The target is nitrogen regulatory protein P-II from Burkholderiaceae.

Target sequence: MELKCVIAVVRPEVLTALERRLAALHIHGLTVTKVMGFGAHPNPYANDPTTEHIKIEIFTTADNVAGLAKEIIDVAKERSGDDGVIAVVSVEHFWRVRTASESPP

Starting binder sequence: SREFRELMRKLRRVQSEGGLIQYLFVDLTHLERGEPPPVLIILEIKEPDGRLTYEVVQMTVTLEELEEILEAMRNR

Modelled complex:
């Protein structure tokens, strides 16, 4: 089983709308942090790092990534236009503190 | 730190090969407290065949190290 972390940097209003969709997808392991961004031109971050964004991290299996990314993109386009990025990274190990065991998200 | 020095060598190599530091995201909570912030860096890498690939780097950096990353983004 191949594990991934989907990382989305979006405007805060995207999360509120996304939460209902995530519940329908049975997604767990969501984390949210406030971030400021800097980017290479052209992009929304190149000259305005002060616009508030959040970083959302979602742990899931590789086979769920495409569907999850599509939902995030759809919601982001609805709520914030072309603002936002999604990156996906591999997860080498995933343990749950409650069980002290390695298990799928 | 050693991890940071390795990062800077990688950033220089990426830039020398035609890539760039596409995005840098900085944790605002730590930054606002003057504490070493976690950062997320997305690198755009130019492969020998001209194709673009992307690498994600996550680490915590000191405020001085953060400034070095920002300088690298400005001076490519």
């Amino acid at each position: 089983m191949e594990l991934k972390c989907v990382i989305a940097v979006v405007r805060p209003e995207v999360l509120t709308a996304l939460e209902r969709r995530l519940a329908a997808l049975h997604i767990h392991g969501l984390t949210v942090t406030k971030v400021m961004g800097f980017g290479a031109h052209p992009n929304p971050y190149a000259n305005d790092p002060t616009t508030e964004h959040i970083k959302i991290e979602i742990f899931t299996t590789a086979d769920n990534v495409a569907g999850l990314a599509k939902e995030i993109i759809d919601v982001a386009k609805e709520r914030s236009g072309d603002d936002g990025v999604i990156a996906v990274v591999s997860v080498e190990h995933f343990w749950r503190v409650r069980t002290a065991s390695e298990s799928p998200p | 730190s050693r991890e940071f020095r390795e990062l800077m060598r990688k950033l220089r190599r990426v830039q020398s090969e035609g890539g760039l530091i596409q995005y840098l995201f900085v944790d605002l909570t730590h930054l606002e407290r003057g504490e070493p912030p976690p950062v997320l860096i997305i690198l755009e890498i130019k492969e020998p065949d001209g194709r673009l690939t992307y690498e994600v780097v996550q680490m915590t950096v000191t405020l001085e190290e953060l400034e070095e990353i920002l300088e690298a983004m400005r001076n490519r």

All structures and effects on binding described here were predicted by computation, and none was measured in a laboratory.

The first step, L70E, changed a leucine in the binder's third helix that lay against target Phe38. The modelled interface improved, and the variant became the running best. Glu70 still touched Phe38, while binder Leu20 lost contact with target Ala40 and binder Val26 with Phe38. These changes do not explain the gain, although glutamate can offer its methylene groups to a ring while keeping its charge in water.

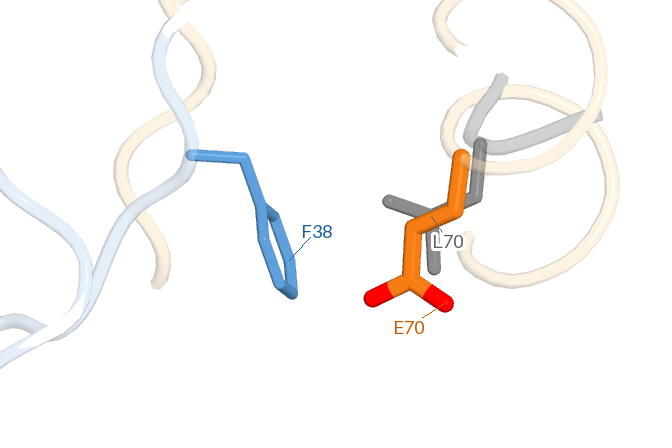
L70E is shown beside target Phe38, with the old side chain in gray, the new one in orange and the target in blue. These views use one predicted model apiece and draw its polar contacts as dashes; the discussion ignores those that don't recur across predictions.

L28I altered a second-helix leucine that formed a backbone hydrogen bond with target Lys34 and nestled against Lys34, Val35, Met36 and Glu52. Predicted affinity was essentially unchanged, and leucine stayed. Ile28 reproduced all of these contacts, suggesting that the site accepts either branching pattern in an aliphatic side chain of this size.

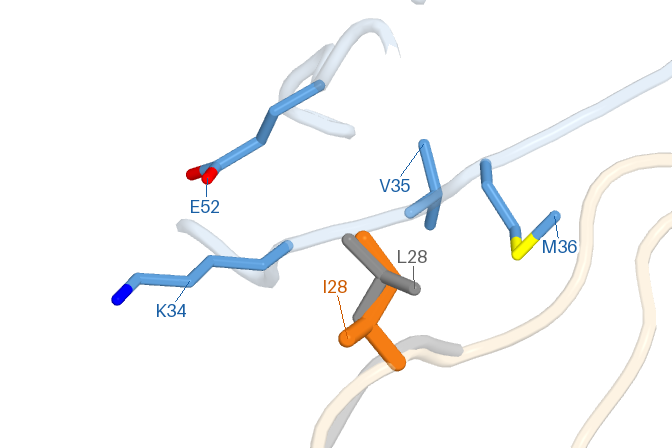
L28I is shown with target Lys34, Val35, Met36 and Glu52.

In the binder's first strand, V26L replaced a valine whose backbone was hydrogen-bonded to that of target Met36. The modelled interface deteriorated sharply, and the substitution was dropped. The variant could not be placed reliably on the target. Valine's compact, β-branched side chain favors an extended backbone, so the longer leucine may have crowded or loosened the pairing of the strands.

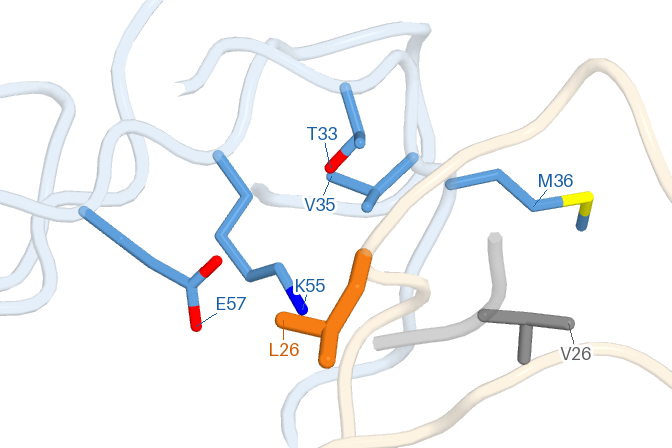
V26L is laid onto the earlier design's pose, near target Thr33, Val35, Met36, Lys55 and Glu57.

Y23A removed a first-strand aromatic ring that rested on target Gly39 and Val85. This was expected to reduce affinity greatly, so tyrosine was retained. No dependable binding arrangement emerged. Glycine leaves its backbone open to a broad side chain, and alanine's methyl group was probably too small to cover it and reach the valine.

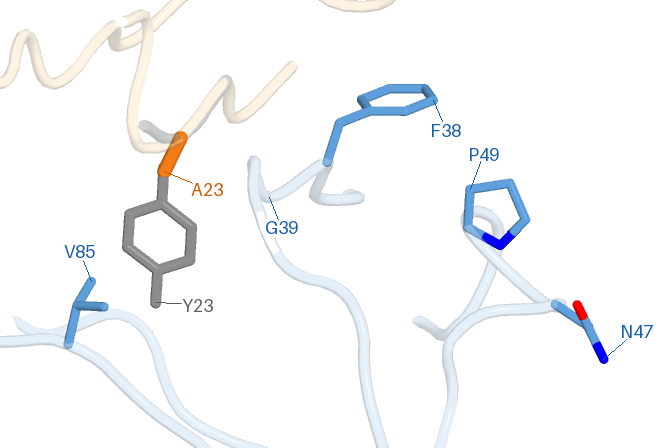
Y23A appears with target Phe38, Gly39, Asn47, Pro49 and Val85.

The next step, M73L, concerned a third-helix methionine lying across target Phe38, Gly39 and Ala40. A large deterioration of the modelled interface left the running best as it was. Leu73 touched only Phe38, presumably because its shorter, branched side chain could not follow the target strand into the adjoining loop.

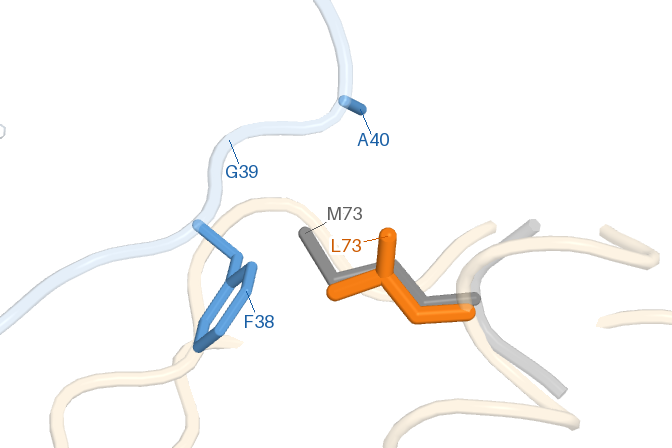
M73L is shown against target Phe38, Gly39 and Ala40.

L28Y put an aromatic ring in place of the binder leucine that contacted target Lys34, Val35, Met36 and Glu52. The substitution was expected to reduce affinity substantially and was not kept. Tyr28 preserved the backbone hydrogen bond and the strand contacts but lost Glu52. The ring may have fitted poorly where both leucine and isoleucine sat comfortably.

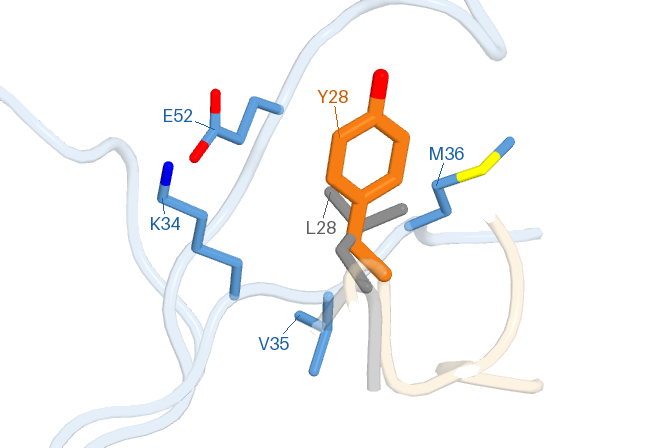
L28Y is drawn among target Lys34, Val35, Met36 and Glu52.

With M73K, lysine replaced the binder methionine spanning target Phe38, Gly39 and Ala40. The modelled interface deteriorated, and methionine again remained. Like leucine, Lys73 kept only the contact with Phe38, though the penalty was smaller. Length alone was apparently insufficient, perhaps because a charged tip prefers water to the surface that the thioether side chain had covered.

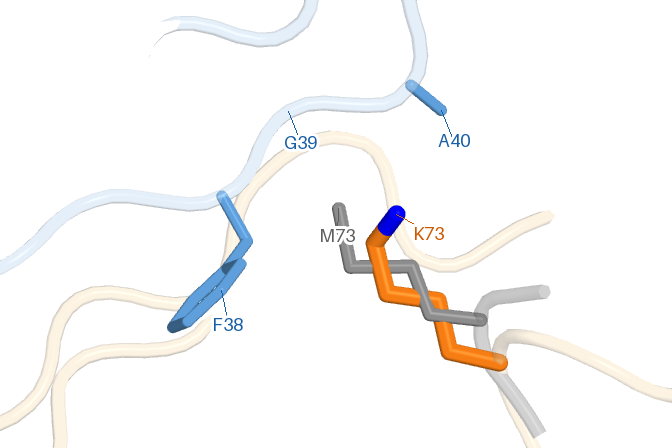
M73K appears beside target Phe38, Gly39 and Ala40.

At the binder's C terminus, R76Q exchanged an arginine that donated a hydrogen bond to the backbone of target Ala40. The change was expected to enhance affinity, and it joined L70E in the running best. Gln76 only grazed Ala40, and binder Phe25 lost a contact with target Val35. The contacts do not account for the gain, but they suggest that the terminal hydrogen bond was dispensable.

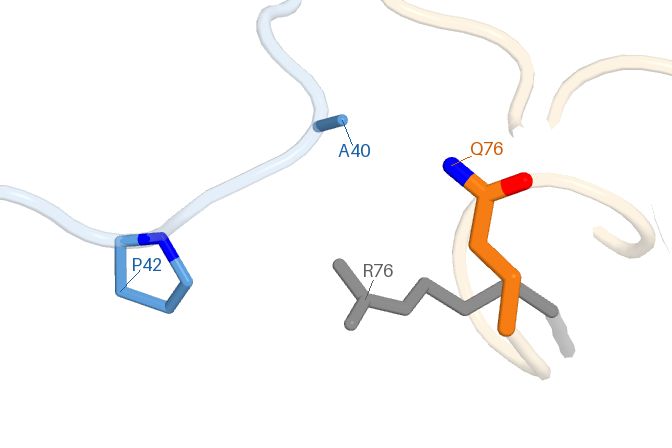
R76Q is shown near target Ala40 and Pro42.

Y23E introduced a carboxylate where the binder's tyrosine covered target Gly39 and Val85. The modelled interface deteriorated severely, and the variant was set aside. As with alanine, the binder's position became uncertain. Both results are consistent with a need for a broad, largely nonpolar surface at this position.

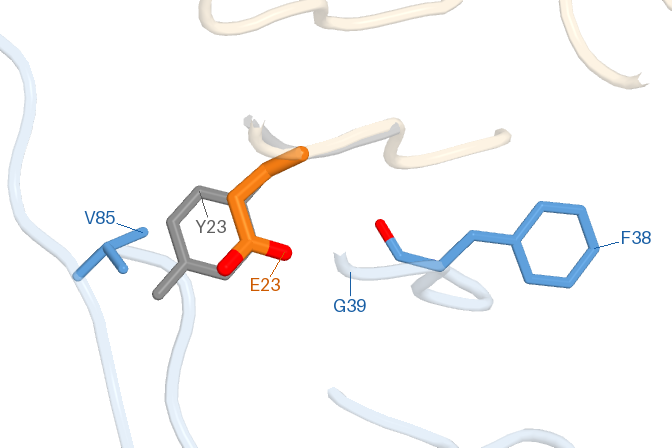
Y23E is drawn with target Phe38, Gly39 and Val85.

In the binder's third strand, V56K replaced a valine in contact with target Val89. Predicted affinity fell steeply, so the running best kept its valine. The prediction did not settle on a trustworthy complex. Lysine probably disrupted a small hydrophobic contact, where its charge would be costly to bury.

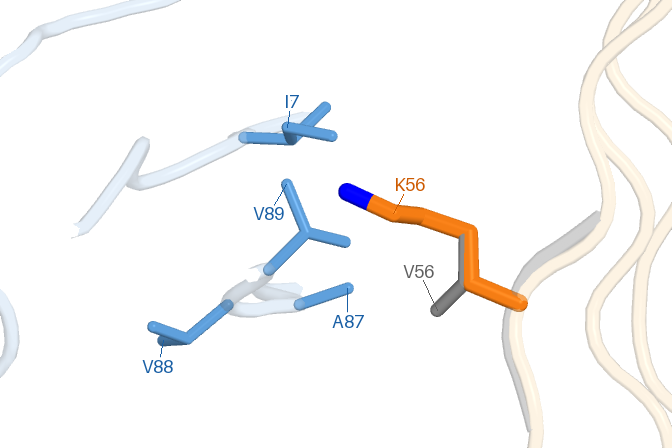
V56K is superimposed on the earlier design's pose, with target Ile7, Ala87, Val88 and Val89.

E32I changed a second-helix glutamate that only brushed target Lys34. This step was expected to reduce affinity greatly and was not carried forward. No reliable placement was obtained, which so slight a contact does not readily explain. Glutamate may have contributed a longer-range attraction to the lysine, or supported the helix better than β-branched isoleucine.

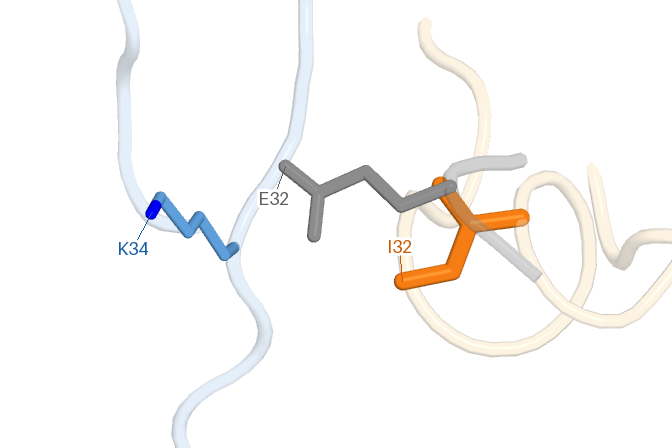
E32I is shown next to target Lys34.

L28P placed proline at the binder position that shared a backbone hydrogen bond with target Lys34 and also touched Val35, Met36 and Glu52. The modelled interface deteriorated drastically, and leucine was retained. The variant had no well-defined binding mode. Proline lacks an amide hydrogen and restricts the backbone, so it probably interfered with the hydrogen bond that leucine, isoleucine and tyrosine had all maintained.

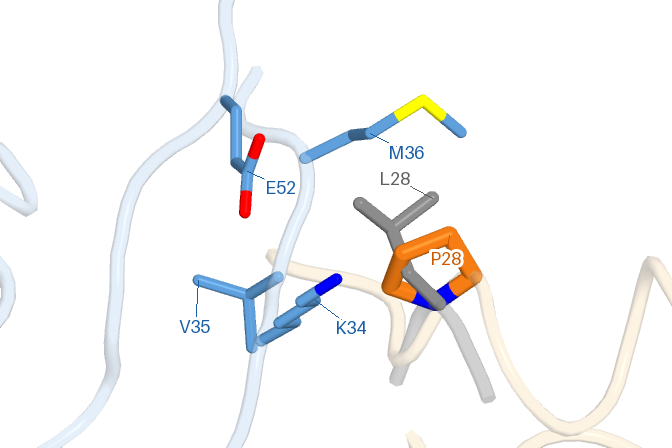
L28P appears with target Lys34, Val35, Met36 and Glu52.

F25Y added a hydroxyl group to a first-strand ring seated on target Val9, Gly37 and Val85. A large reduction in affinity was predicted, and phenylalanine stayed. The new contacts could not be assigned with confidence. A likely cause was that this nonpolar patch offered the hydroxyl neither room nor a hydrogen-bonding partner.

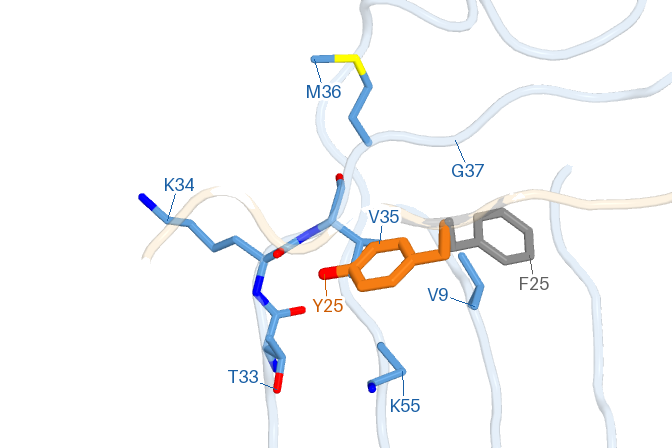
F25Y is laid onto the earlier design's pose, among target residues including Val9, Val35 and Gly37.

In the second helix, T29E replaced a binder threonine in marginal contact with target Lys34. The modelled interface improved, and the running best now carried L70E+R76Q+T29E. Glu29 was likewise only at the fringe of Lys34, while binder Phe25 regained its contact with target Val35. Attraction between the opposite charges may have helped, although no salt bridge was evident.

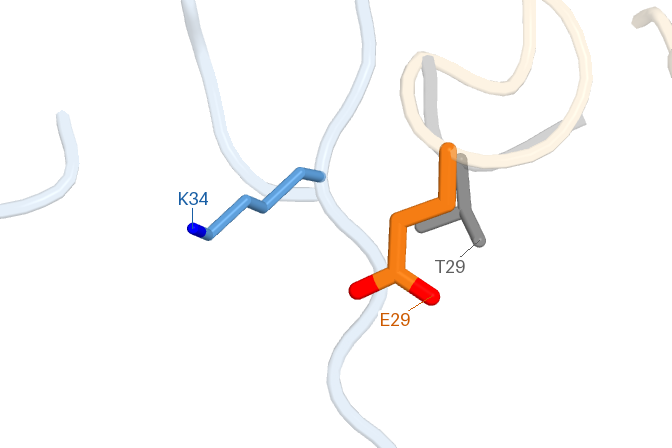
T29E is drawn beside target Lys34.

D27L exchanged a first-strand aspartate that lightly touched target Thr33, Lys34 and Val35. The substitution was expected to reduce affinity sharply and was discarded. No convincing complex was predicted, and the original light contacts offer little explanation. Aspartate might have stabilized the start of the binder's following helix or complemented the charge of Lys34, and leucine could do neither.

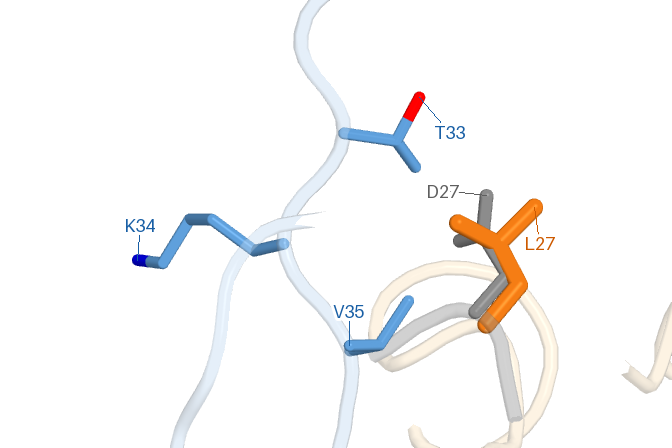
D27L is shown with target Thr33, Lys34 and Val35.

Q22L altered a first-strand glutamine joined to target Ala40 by a hydrogen bond between their backbones. The modelled interface was about as favorable as before, and the running best stood. Leu22 made the same bond, which probably explains why the side chain mattered little.

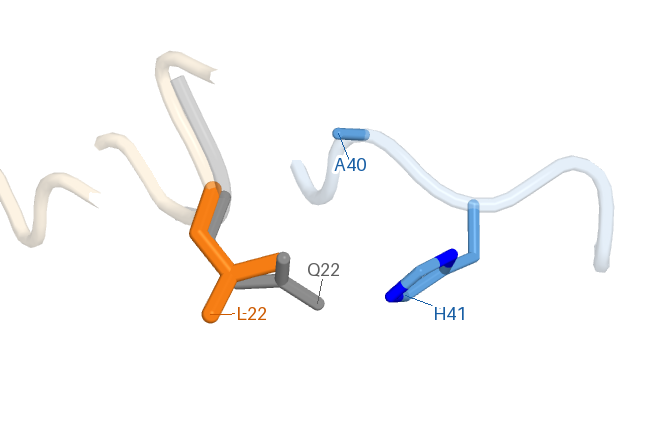
Q22L appears near target Ala40 and His41.

The best design overall was T29E+L70E+R76Q, whose interface was predicted with confidence and was greatly improved over that of the starting binder.

Final binder sequence: SREFRELMRKLRRVQSEGGLIQYLFVDLEHLERGEPPPVLIILEIKEPDGRLTYEVVQMTVTLEELEEIEEAMRNQ

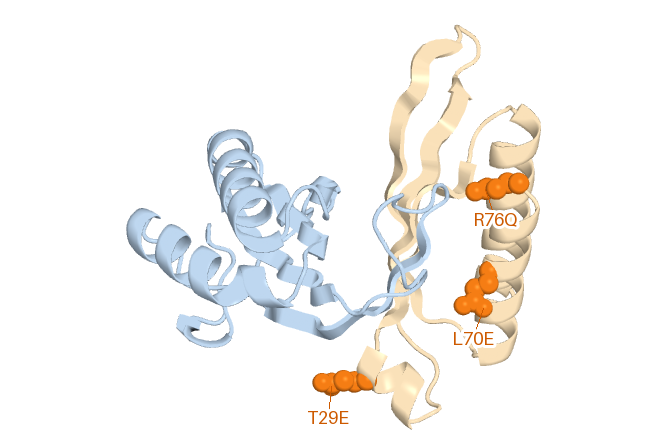
The whole final complex is shown with the target in pale blue, the binder in pale orange and the side chains that differ from the start as orange spheres.

The predictions favored a binder that laid a strand alongside the target segment from Lys34 to Ala40. Binder Gln22, Leu24, Val26 and Leu28 formed backbone hydrogen bonds with target Ala40, Phe38, Met36 and Lys34, respectively. Around this pairing, the preferred binder side chains were largely nonpolar and closely fitted: tyrosine at 23 over target Gly39 and Val85, phenylalanine at 25 over target Val9, Val35, Gly37 and Val85, valine at 26, and leucine or isoleucine at 28. Binder Val56 met target Val89, while the flexible Met73 covered target Phe38 and Gly39. Phe38 also received Val26 and the untested Leu24 in the final model.

At the margins, the predictions favored polar or acidic binder residues, namely aspartate at 27, glutamate at 29, 32 and 70, and glutamine at 76, while position 22 accepted glutamine or leucine. They disfavored charge at 23, 56 or 73, loss of the ring at 23, added bulk at 25, 26 or 28, leucine at 73, proline at 28, and hydrophobic replacements for the acidic residues near target Lys34.